The surface this nanobody covers, on an NAD(P)-binding protein from Bacillaceae, is mostly helical: a hydrophobic patch bordered by charged and polar side chains. All structures and binding effects here are computed, not measured.

Target: MARIPLMLDLNEKNIVIVGGGVVAQRRVYSLVESGAFITVISPEVSEGIYIMWKQGLLSWMKKYFEPEDIHDAFLVIAATNHTEVNQSIKQVVPADTLFNMVEDVEQGNIEFPGYFKRGKLSISVSTGGSSPILTSKIKRDLEKVYDWRYEEYVDFLYECRKLIKISSIDRNEKKELLNNLLSDEFLNEDKQEKALEYLKRRLER

Starting nanobody: QVQLVESGGGLVQAGGSLRLSCAASGFTSDILFMAWYRQAPGKEREWVAAIFFHTSSTKYADSVKGRFTISRDNAKNTVYLQMNSLKPEDTAVYYCYVLTEDNYWGQGTQVTVSA

This is the structural model for those sequences.
């Protein structure tokens, strides 16, 4: 499989998810805050999809899938519980449209990795379909190492890098300062605040 | 284990107030939002209010706007429903709902508003 990881900007893109069960709900959940226009096509939907629809987070077409439903789609997701239905969707999806078949990622041209965020930090894990259990285990292990503290910590690093980058100090000193900020002590919020104040005073002169 | 613990229900006279709480624990996925639903005898379960965890934005059903306030404890996955100016029509079992990848419902807490 010749796949590489990409970070896609889905803002204002049309995404069609065919299916309304738990599988479809999990895919919607991963996309609902992307800024995409999500349409779910299914005669019935799970409680979670129904609730998201009532909250205005997606559009719901209460019907069976038809080929014209995807003519404007940037991404099509086949997420029904019926293999034959998922196959029929594949047959009509345009070749250059992004397509994910949840039950068999090799039958599409895009896959969704295990994934989590801590603000600006994103971590994705894929085993290429070899072991979803291993993918989940690795993801959980990484969530413990890069825990909730990293949301503020990565913002702190971003602010420090901005100050260091525009400063007049030499390149080797910039690199050394940036490396020093990776010490575990800077996971502490008070130490972050003091370090940022110190850099502002020293470097903005 | 996922647990949703509702509390704060009870009997109150019309015009009174109650505060419901829902403590959520044991989740392995980030919460998208928490909501309150209610079900009166012989009626379908209806949505009351929601709070979105990422933005802290809130939404209310028209029947409770201006009277009910949903809020959360920023340090915990605990959500509150402050119910003011209660009416007999508010009598129902109130259910906490949590949306992550999956759906989670509480066991419900009874609210009874007497005339």

Numbering runs sequentially along each chain rather than following an antibody scheme. Substitutions are always in the binder, and each mutant is built on the running best, initially the starting nanobody.

## Mutant 1: H54A/T100V/N103E

H54 in CDR2 rests on target E33. In CDR3, T100 grazes target Q25 and Y29, while N103 hydrogen-bonds to target Q25 and the G48 backbone. For H54A/T100V/N103E, the predicted verdict is strongly unfavorable. The binder docks differently, with A54 at target Y115 and K117, V100 brushing target R26, and E103 keeping only the Q25 bond. Losing the G48 bond may contribute, but no substitution is isolated.

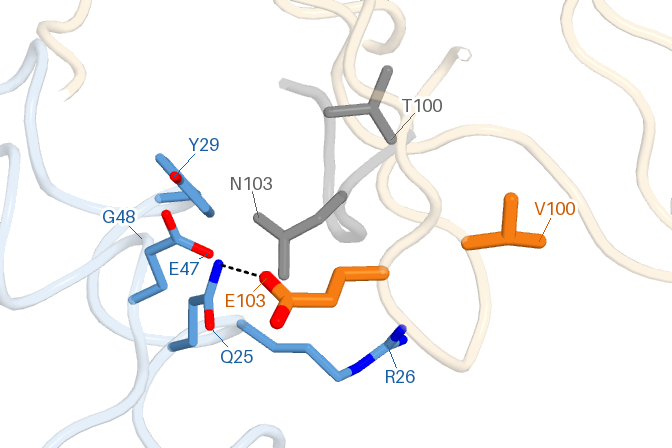
N103E and T100V near target Q25, R26 and G48, with old side chains gray, new ones orange and target residues blue. Only one of the repeated predictions is pictured each time, with dashes for its possible hydrogen bonds; the text follows the consensus of the predictions, so the two can differ.

## Mutant 2: L32I/T100L

L32 in CDR1 nestles among target Y29, V32, E33 and M52, whereas T100 makes only glancing contact. Following L32I/T100L, predicted binding is greatly reduced. No reliable pose emerges. Isoleucine branches closer to the backbone and may fit that hollow poorly, though T100L could also be responsible.

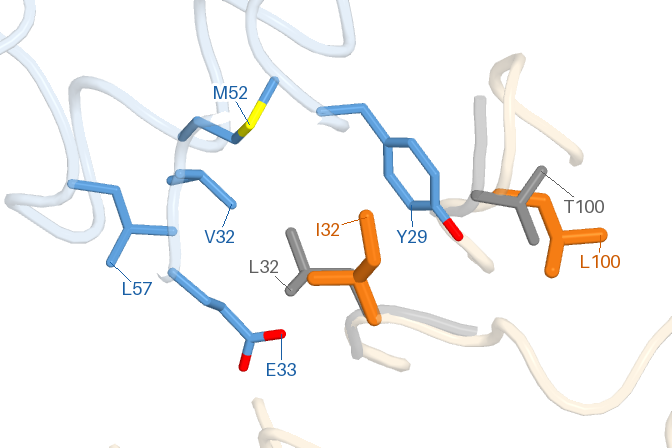
L32I and T100L, overlaid on the earlier pose, with target Y29, V32, E33 and M52.

## Mutant 3: D30F/A50L/N103H

D30 in CDR1 makes a backbone hydrogen bond to target Y29, A50 in CDR2 skims target Q55, and N103 bridges target Q25 and G48. With D30F/A50L/N103H, the binder is predicted to bind far less tightly. It cannot be placed with confidence. All three side chains grow, so crowding is one possibility.

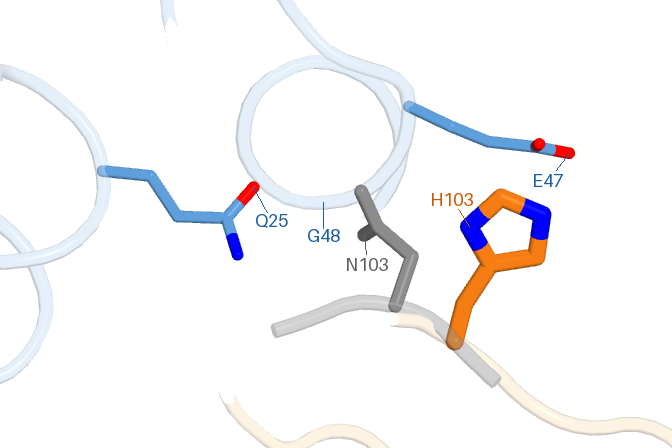
N103H beside target Q25, E47 and G48.

## Mutant 4: T28L/H54S/N103S

T28 in CDR1 has no steady partner, H54 leans on target E33, and N103 bonds to target Q25 and G48. The computed effect of T28L/H54S/N103S is favorable, making this the running best. L28 just reaches target R140 and E143, S54 hydrogen-bonds to target E33, and S103 keeps the G48 bond. Binder F33 also gains contact with target Q55. A hydroxyl is a natural partner for a carboxylate, so S54 plausibly helps, although the gain belongs to the trio.

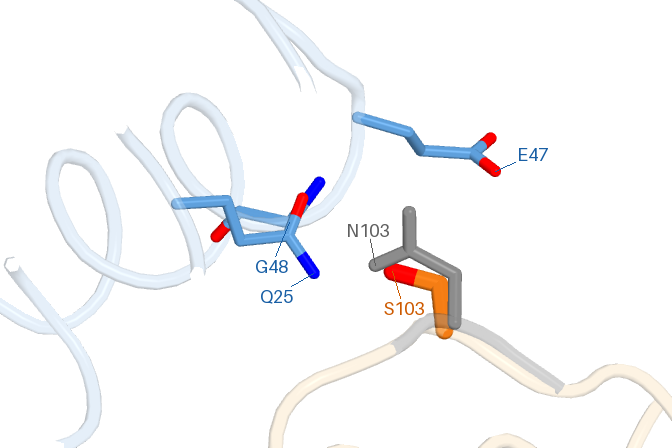
N103S beside target Q25, E47 and G48.

## Mutant 5: E101M

E101 in CDR3 lies against target Y29 and makes a backbone hydrogen bond to target Q25. Carrying E101M, the binder forms a modelled interaction much weaker than that of the running best. Methionine touches target R26 and Y29, but the backbone bond disappears and the pose shifts, costing binder F33 and W47 their contact with target Q55. Glutamate may help position this loop near the positive R26.

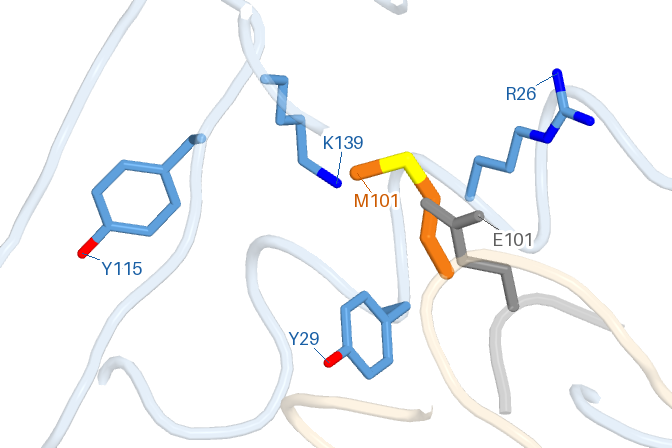
E101M with target R26, Y29, Y115 and K139.

## Mutant 6: L32F/Y97F/S103D

L32 occupies the hollow by target V32 and M52, Y97 in CDR3 touches target I51, and S103 bonds to the target G48 backbone. L32F/Y97F/S103D severely compromises predicted affinity. There is no trustworthy pose to inspect. Phenylalanine might overfill the hollow, or aspartate might be repelled by nearby target E47.

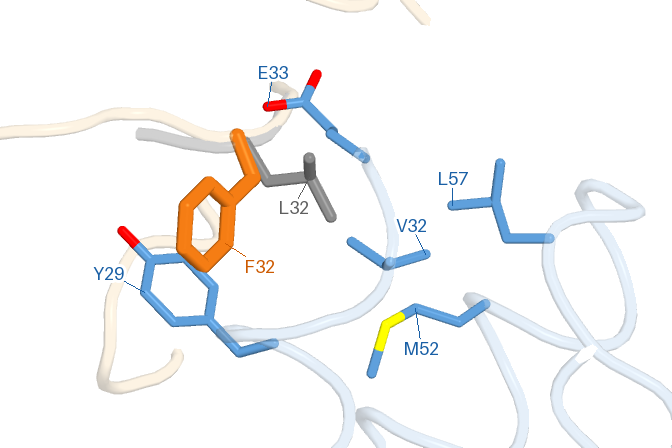
L32F, overlaid on the earlier pose, among target Y29, V32, E33 and M52.

## Mutant 7: D30L/E101R

D30 has its backbone bond to target Y29, while E101 contacts target Q25 and Y29. Looking at D30L/E101R, the computed binding verdict is unfavorable. Both backbone bonds survive, but R101 puts a positive charge close to target R26, and binder F33 and W47 leave target Q55. Repulsion is a likely cost, though charge alone cannot explain why neutral M101 fares worse.

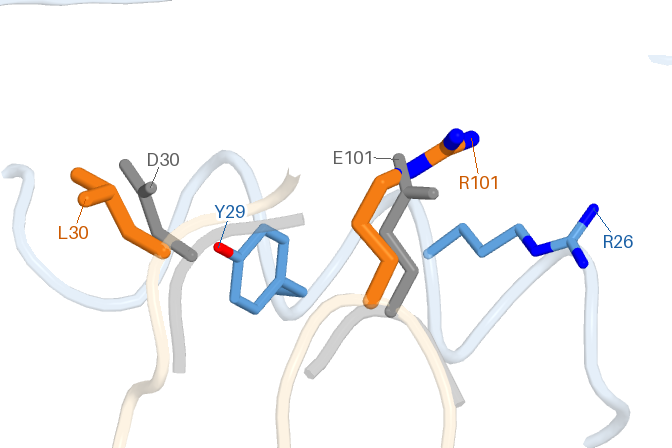
E101R and D30L with target R26 and Y29.

## Mutant 8: L28F/L32S/S103R

L28 brushes target R140 and E143, L32 fills its hollow, and S103 bonds to target G48. Following L28F/L32S/S103R, modelled binding drops sharply. The binder finds no convincing placement. Small, polar serine would probably leave the hollow underfilled, but either bulky substitution could also hurt.

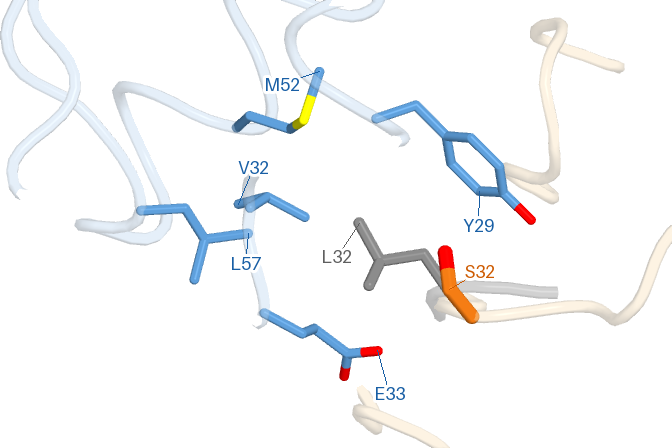
L32S, overlaid on the earlier pose, among target Y29, V32, E33 and M52.

## Mutant 9: S54L

S54 hydrogen-bonds to target E33. With S54L, the binder is expected to bind much less tightly. Leucine still touches E33, but its side chain cannot donate a hydrogen bond, and binder F33 loses target Q55. Covering a carboxylate with hydrocarbon is generally costly, so this single change supports a role for the hydroxyl.

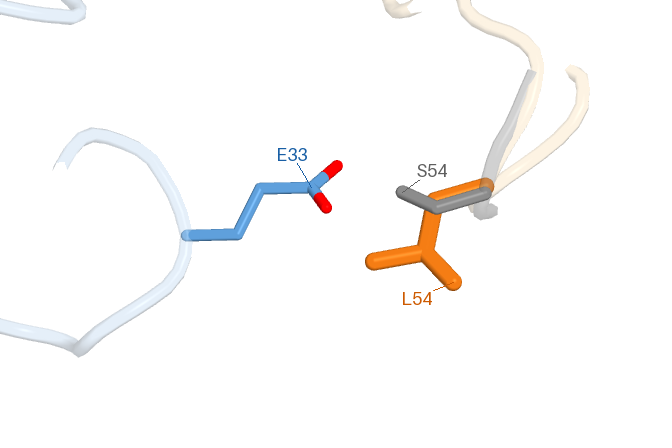
S54L beside target E33.

## Mutant 10: L28T/D30P

L28 sits lightly by target R140 and E143, and D30 makes the backbone bond to target Y29. The predicted effect of L28T/D30P on binding is unfavorable. T28 has no lasting contact, while P30 keeps the bond. Elsewhere, binder K59 trades its hydrogen bond to target Q55 for simple packing. Either the lost leucine or a stiffer CDR1 could account for the decline.

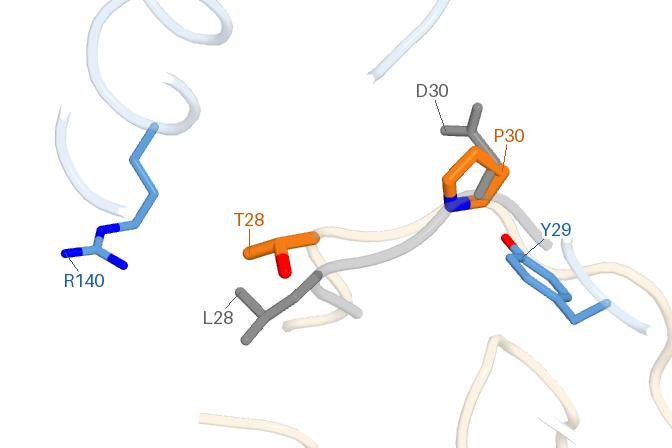
D30P and L28T with target Y29 and R140.

## Mutant 11: F33Y

F33 in CDR1 presses against target I51 and Q55. Carrying F33Y, the binder forms a predicted interaction far weaker than that of the running best. Tyrosine keeps I51, but both it and binder W47 lose Q55, and extra CDR3 packing does not compensate. The added hydroxyl may lack room or a partner on this largely nonpolar patch.

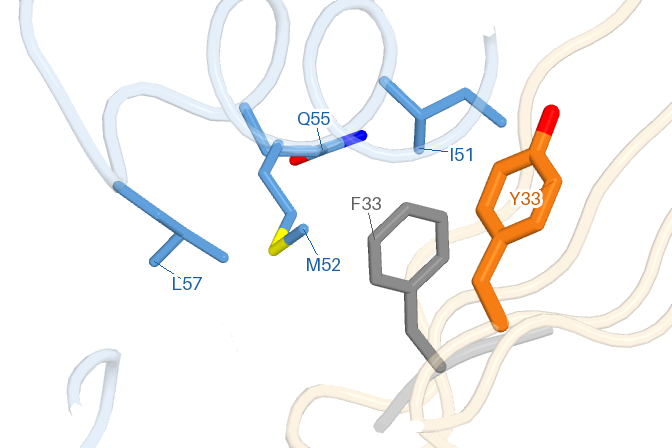
F33Y with target I51, M52, Q55 and L57.

## Mutant 12: L99I

L99 in CDR3 sits against target M52. L99I heavily compromises computed affinity, and no dependable pose remains. Since the two side chains are isomers of similar hydrophobicity, shape is the likely issue: moving the branch may spoil the fit to M52 or alter the loop.

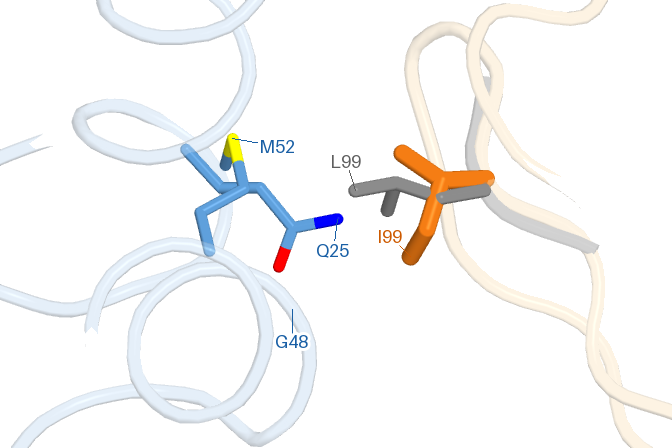
L99I, overlaid on the earlier pose, with target Q25, G48 and M52.

## Mutant 13: D102E

D102 in CDR3 forms a salt bridge with target R26. For D102E, the predicted binding verdict is neutral, and the running best keeps aspartate. Glutamate preserves the bridge, suggesting that charge matters more here than exact length.

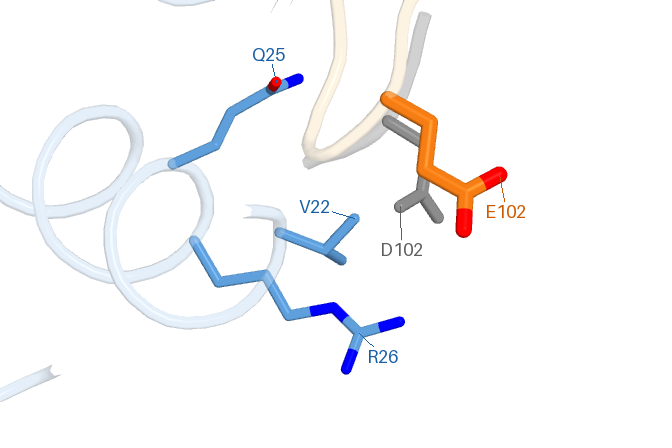
D102E near target V22, Q25 and R26.

## Mutant 14: D30R

D30 engages the target through its backbone bond to Y29. Following D30R, predicted binding is enhanced, and this becomes the running best. Arginine keeps that bond and adds a salt bridge to target E33. The pose shifts, giving binder L28 a backbone bond to target R118 and packing against target E143 and K144, while several contacts with target Q55 go. Replacing an acid with a base near E33 probably drives the gain.

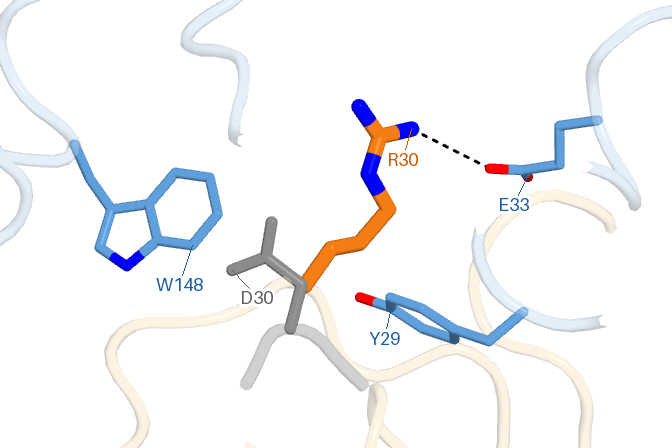
D30R with target Y29, E33 and W148.

## Mutant 15: F33L/F52L

F33 now touches target G48 and I51, and F52 in CDR2 covers target I51, Q55 and L57. With F33L/F52L, the binder is predicted to bind more tightly, so both are kept. L33 holds target I51 and L52 holds target L57. Binder A50 gains target I51, binder Y37 bonds to the side chain of target E47 instead of its backbone, and binder E101 regains its backbone bond to target Q25. Smaller hydrophobes may let the surfaces settle together, though neither is tested alone.

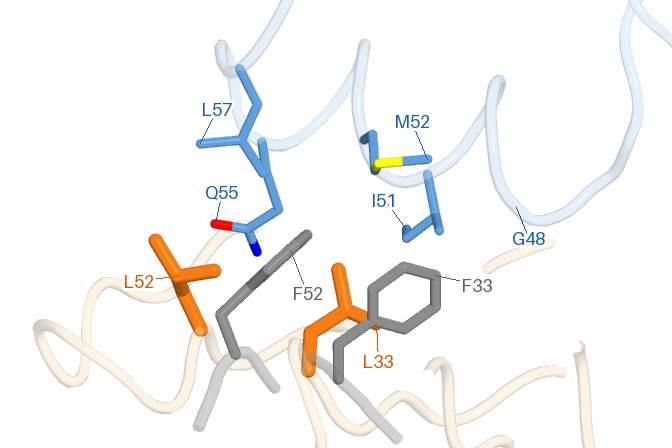
F52L and F33L with target G48, I51, Q55 and L57.

## What this target wants

The best design overall carries T28L/D30R/F33L/F52L/H54S/N103S and is predicted, in a confident pose, to bind far better than the starting nanobody.

Final sequence: QVQLVESGGGLVQAGGSLRLSCAASGFLSRILLMAWYRQAPGKEREWVAAILFSTSSTKYADSVKGRFTISRDNAKNTVYLQMNSLKPEDTAVYYCYVLTEDSYWGQGTQVTVSA

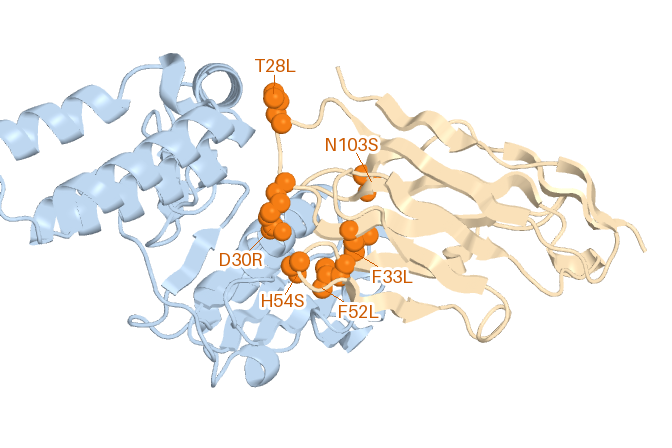
The whole final complex, target pale blue and binder pale orange, with side chains that differ from the start as orange spheres.

The predictions favor closely fitted aliphatic side chains at the center: binder L32 among target Y29, V32 and M52, binder L99 on target M52, and the binder pair L33 and L52 on target I51 and L57. At the edge, binder L28 reaches target E143 and K144.

Around that core, they favor complementary polar groups. Target E33 takes arginine at binder position 30 and serine at 54, while target R26 accepts either acid at binder position 102, with glutamate retained at 101.

The clearest things to avoid, each predicted to be costly alone, are isoleucine at binder position 99, tyrosine at 33, leucine at 54 and methionine at 101. Replacing L32, putting arginine at 101, or placing a large or charged residue at 103 also looks risky, though that evidence comes only from combined substitutions.